Researcher: The target is a DUF192 domain-containing protein: MHFRQLLVNSEPAGIKIQIASKSLHRLKGWMLKKDVPDNGLLLTPCNGIHTFCMYFPIDAIFLNTRNKIIRISNLAPWRVIPIVPAARSVLELPAGWAHKLLLKCGDHLHFTL

The starting minibinder is: DLAEVLRELRRVAKEGKDPKGKLEKIYRRLMILAFRAIKKGKFSASTRKALVRILEEYFRVAEKIDAEQ

Modeller: All structures and binding outcomes here are predictions, with no experimental measurements behind them.

Researcher: The first step is F59Y/D66S. Binder F59 lies against target L24, L27, K28 and M31, and binder D66 against target L24. What happens?

Modeller: The variant scores far below the starting design, which remains the parent sequence. The binder cannot be placed reliably on the target, so there are no contacts to explain the drop or separate the mutations.

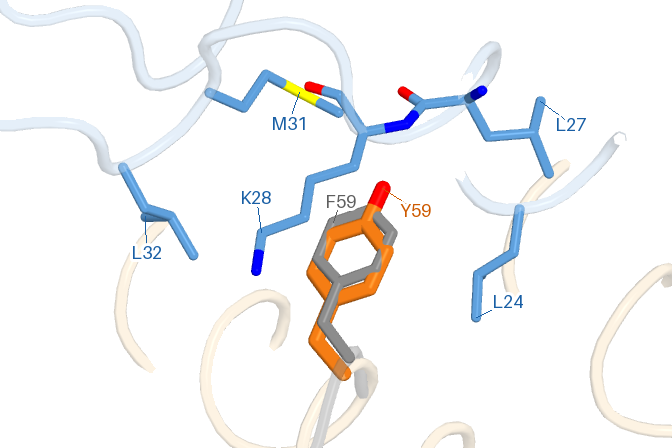
F59Y beside target L24, L27, K28, M31 and L32, with the old side chain gray, the new one orange and target residues blue. Throughout, dashed lines are the polar contacts of just the one model drawn; only those that persist from model to model count as bonds in the text.

Researcher: What about L33A/D66E? Binder L33 has no consistent contact with the target, while D66 rests on target L24.

Modeller: The pair is predicted to be neutral and is not kept. A33 stays off the interface, and E66 still meets target L24, suggesting that either length of acidic side chain serves there.

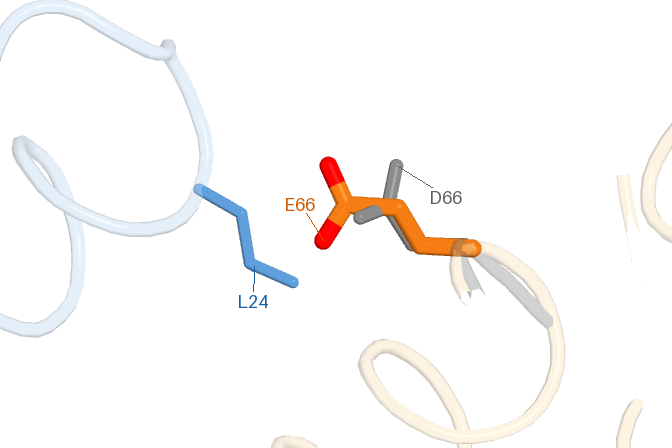
D66E beside target L24.

Researcher: In F35T/R48K, the old phenylalanine contacts target V80 and the arginine lies against target W78. How does that fare?

Modeller: It is predicted to strengthen binding and becomes the parent sequence. T35 only grazes target F52, while K48 stays on target W78. Lysine, like arginine, has a hydrocarbon stretch that can lie along an indole ring. The contacts do not explain the gain, though an aromatic ring at binder position 35 appears dispensable.

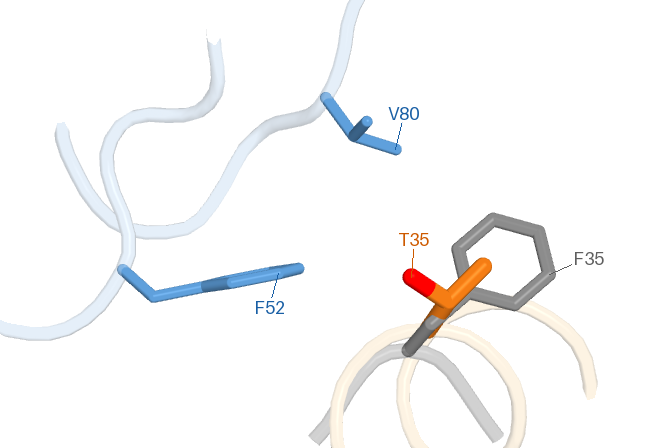
F35T with target F52 and V80.

Researcher: Next is Y27F/E63Y. Binder Y27 rests on target L27 and hydrogen-bonds to its backbone and to target H50. Binder E63 touches target L24 and forms a salt bridge with target K28.

Modeller: The calculation disfavors this step, so the parent sequence stands. F27 contacts target L27 and M31, and Y63 contacts target L24 and K28, but the hydrogen bonds and salt bridge are gone. Losing the hydroxyl, the negative charge or both probably costs more than the new packing returns.

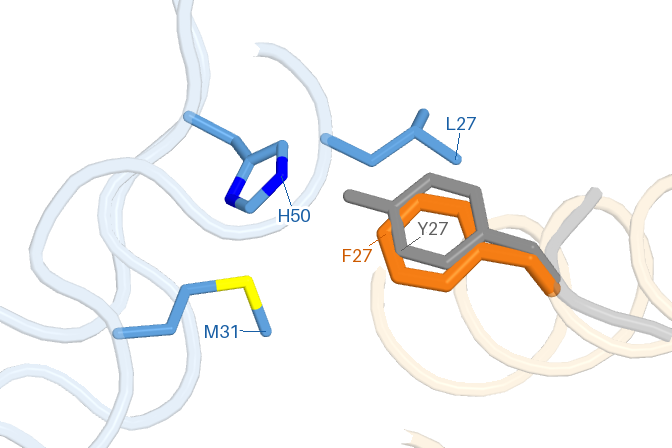
Y27F with target L27, M31 and H50.

Researcher: And I38L/R53E? Binder I38 sits against target F52, and R53 has no lasting partner on the target.

Modeller: This scores above the parent sequence, and both mutations carry forward. L38 keeps target F52 and also reaches target R79, while binder F43 gains contact with F52. Leucine branches farther from the backbone than isoleucine, which may fit this patch better. E53 remains off the interface, but its charge reversal could also contribute.

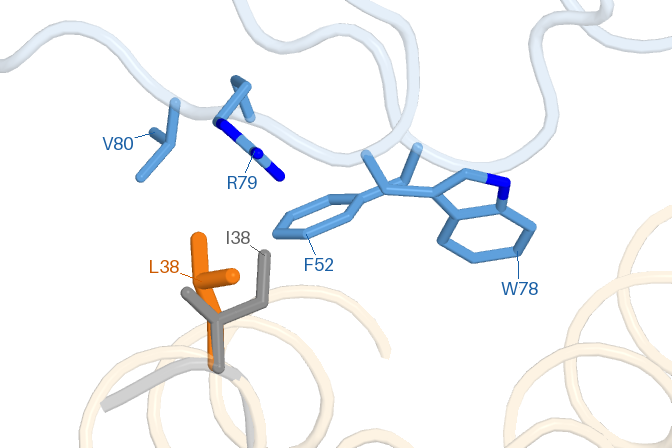
I38L with target F52, W78, R79 and V80.

Researcher: Y27F/E56I changes the tyrosine that hydrogen-bonds to target H50 and the L27 backbone, along with a glutamate resting on target L32. What is the result?

Modeller: It is predicted to weaken binding and is set aside. I56 still touches target L32, while F27 lies against target L27 and M31 without the hydrogen bonds. Both steps containing Y27F fall behind, which points to the hydroxyl, although neither tests it alone.

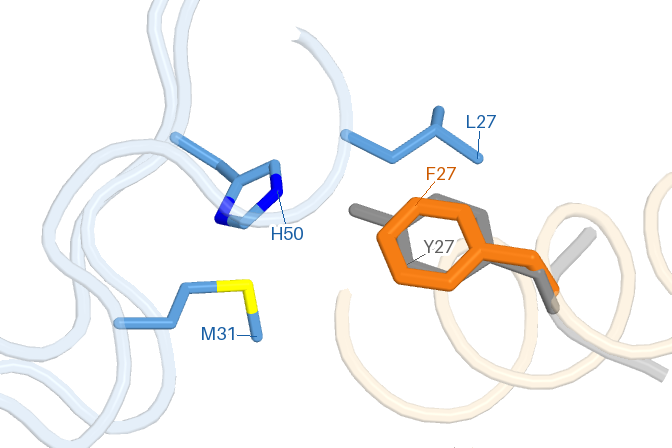
Y27F beside target L27, M31 and H50.

Researcher: Then comes F43L/L55A. Binder F43, in the loop, contacts target F52 and W78. Binder L55, in helix 3, contacts target M31 and C53.

Modeller: The calculation favors the pair, making it the new parent sequence. L43 retains only target W78, A55 touches target L32 instead of the former partners, and binder M31 loses target F52. The contacts alone do not account for the improvement. Smaller side chains might let the binder settle more comfortably, but neither mutation can take sole credit.

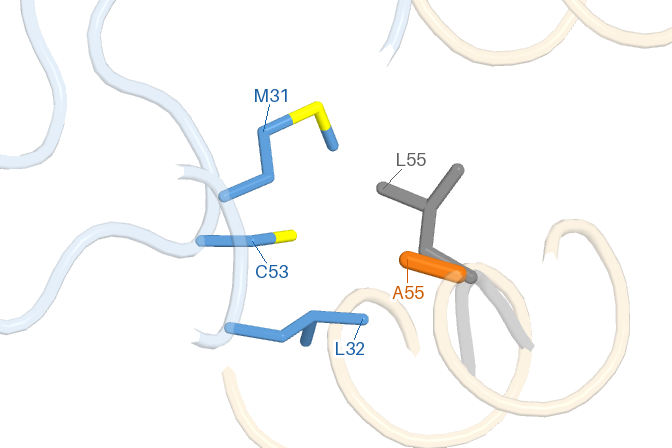
L55A with target M31, L32 and C53.

Researcher: How about L43E/F59Y? Binder L43 leans on target W78, and F59 sits among target L24, L27, K28 and M31.

Modeller: It is predicted to be strongly deleterious and is dropped. E43 trades target W78 for a salt bridge with target R79. Y59 touches target L24, K28 and M31 and hydrogen-bonds to the backbone of L27 and K28, while binder D66 loses target L24. Polar groups must shed water to form such bonds, so these may not repay the lost nonpolar contact.

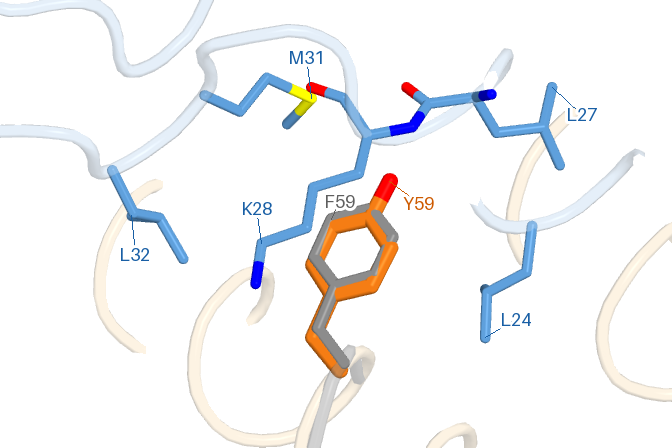
F59Y with target L24, L27, K28, M31 and L32.

Researcher: In K48L/A55W, the lysine starts against target W78 and the alanine against target L32. Where does that land?

Modeller: It scores below the parent sequence, which stays. L48 maintains contact with target W78. W55 reaches target M31, F52 and C53, and binder M31 regains target F52, but binder V52 loses target C53. The bulky indole may displace neighboring packing, though the lost lysine charge could matter too.

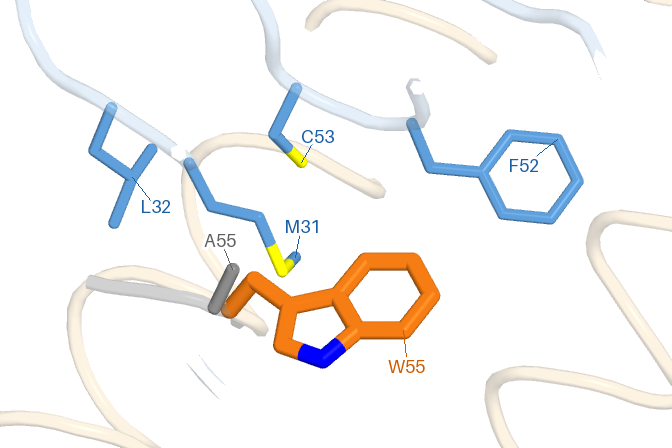
A55W with target M31, L32, F52 and C53.

Researcher: What does L43V/A55Y do? The parent's L43 touches target W78, and its A55 touches target L32.

Modeller: The calculation strongly disfavors it, and neither mutation is kept. V43 has no stable target contact, while binder Y55 meets target M31 and C53. Binder M31 and L38 pick up target F52 and W78 respectively, but Y27 loses its hydrogen bond to the target L27 backbone. Valine may be too short, and the added ring may shift the binder.

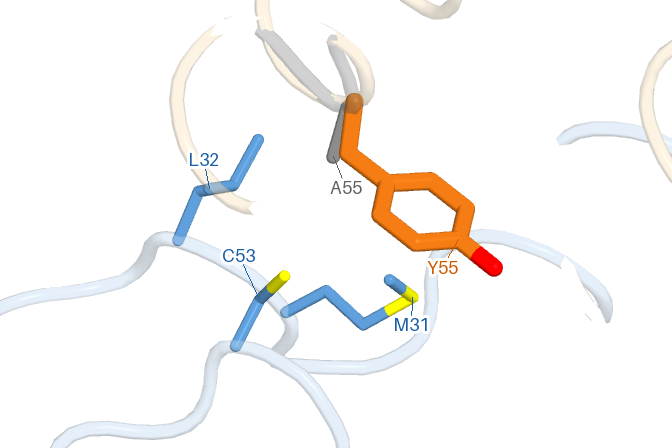
A55Y with target M31, L32 and C53.

Researcher: M31N/L38M falls within helix 2. Binder M31 rests on target H50, and L38 on target F52 and R79.

Modeller: Binding is predicted to weaken, so the parent sequence is unchanged. N31 only brushes target H50 and F52. M38 contacts target R79 and V80 but leaves F52, and binder D66 loses target L24. A short, polar asparagine probably covers the histidine poorly, and methionine may not reproduce leucine's branched fit.

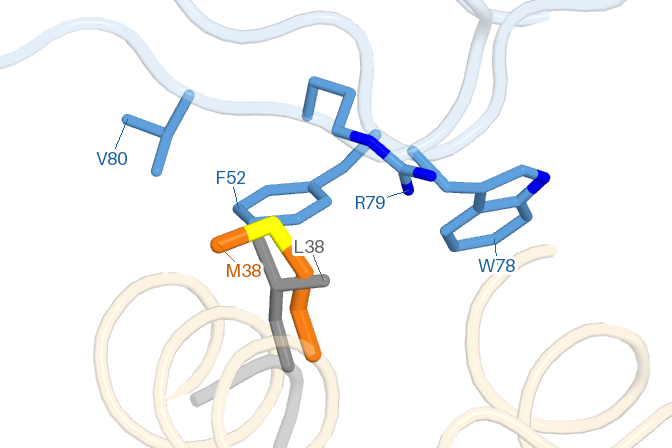
L38M with target F52, W78, R79 and V80.

Researcher: And L51F/V52P in helix 3? Both original residues contact target W78, and V52 also touches target C53.

Modeller: This step is predicted to be deleterious and is not adopted. F51 and P52 keep the same partners, so the contacts offer no explanation. Proline lacks the backbone amide hydrogen that a helix uses and may distort it, or the larger phenylalanine may fit awkwardly.

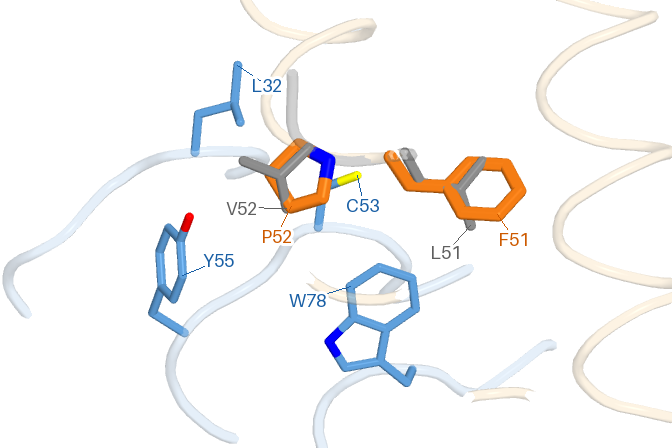
L51F/V52P with target L32, C53, Y55 and W78.

Researcher: L38A/L43V changes the leucine on target F52 and R79 and the leucine on target W78. How does it compare?

Modeller: It scores far below the parent sequence and is discarded. A38 keeps target F52 but loses R79, and V43 again has no dependable contact. Binder M31 gains target F52, while D66 loses target L24. Both replacements are shorter, so inadequate reach toward target W78 and R79 is a plausible cause.

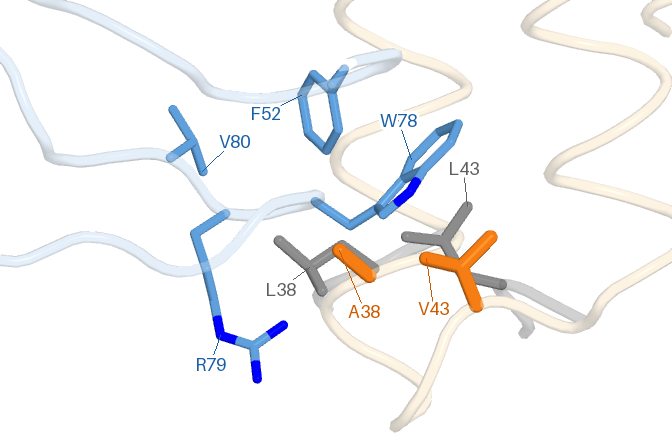
L38A/L43V with target F52, W78, R79 and V80.

Researcher: Next is K48P/A55I, where the lysine lies along target W78 and the alanine meets target L32.

Modeller: A large loss of binding is predicted, and the parent sequence holds. P48 loses hold of the target, and I55 touches target C53 instead of L32. Binder L38 comes away from target F52 and R79, although binder M31 gains F52. Proline may disturb the local backbone, while isoleucine may crowd a site better suited to alanine.

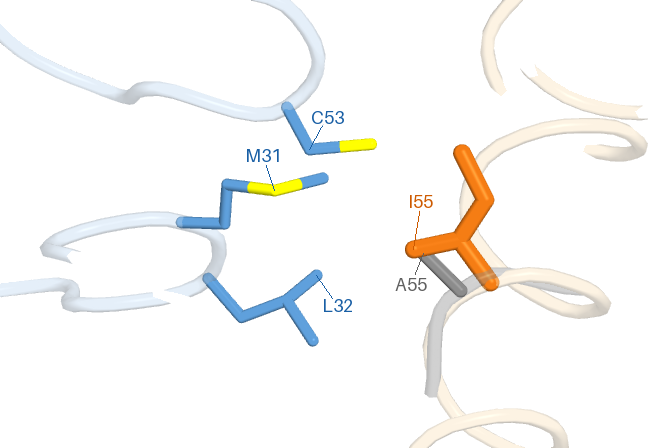
A55I with target M31, L32 and C53.

Researcher: What of K48H/F59Y? Binder K48 contacts target W78, and F59 contacts target L24, L27, K28 and M31.

Modeller: It is heavily disfavored by the calculation and is left behind. H48 rests on and hydrogen-bonds to target W78, and Y59 again swaps packing on target L27 for backbone hydrogen bonds to L27 and K28. Binder M31 gains target F52, but L38 loses target R79 and V52 loses target C53. Every step containing F59Y drops steeply, suggesting that its hydroxyl is poorly accommodated, though it never appears alone.

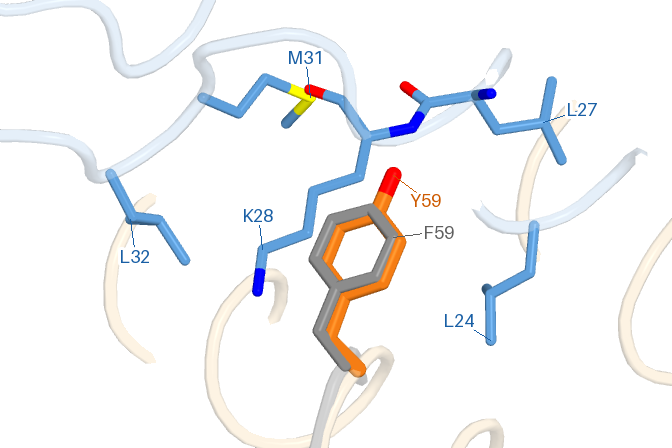
F59Y among target L24, L27, K28, M31 and L32.

Researcher: In L51I/E56D, the leucine begins against target W78 and the glutamate against target L32. What follows?

Modeller: It scores about level with the parent sequence and is not carried forward. I51 still contacts target W78, while the shorter D56 only skims target L32. Binder A55 loses target L32 and D66 loses target L24, so those contacts may contribute little.

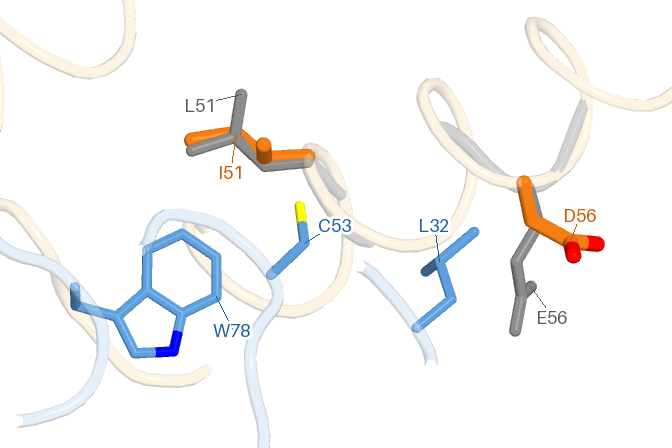
L51I/E56D with target L32, C53 and W78.

Researcher: Which design is best overall?

Modeller: The one carrying F35T/I38L/F43L/R48K/R53E/L55A. It scores far above the start, and its interface is predicted with confidence: DLAEVLRELRRVAKEGKDPKGKLEKIYRRLMILATRALKKGKLSASTKKALVEIAEEYFRVAEKIDAEQ

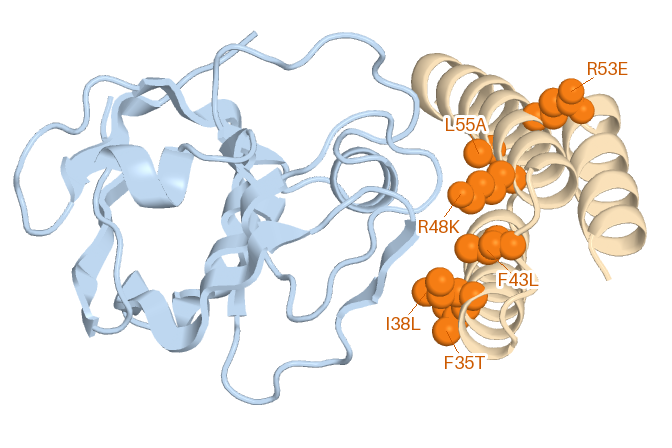
The final complex, with the target pale blue, the binder pale orange and side chains that differ from the start as orange spheres.

Researcher: What does this target want from a binder?

Modeller: The predictions favor nonpolar coverage of target F52 and W78, supplied by binder A34 and L38 on the former and L43, K48, L51 and V52 on the latter. Leucine suits binder positions 38 and 43, and isoleucine seems tolerated at 51. Around the target's L24 to K28 stretch and H50, they favor binder Y27 with its hydrogen bonds, phenylalanine at 59 and methionine at 31, with E63 paired to target K28. Binder position 55 does best as a small alanine.

Since the mutations come in pairs, individual preferences are inferences. The calculations disfavor binders with tyrosine at 59, phenylalanine at 27, bulky residues at 55, valine or glutamate at 43, or proline at 48 or 52. They appear to reward a good fit more than added contacts or hydrogen bonds.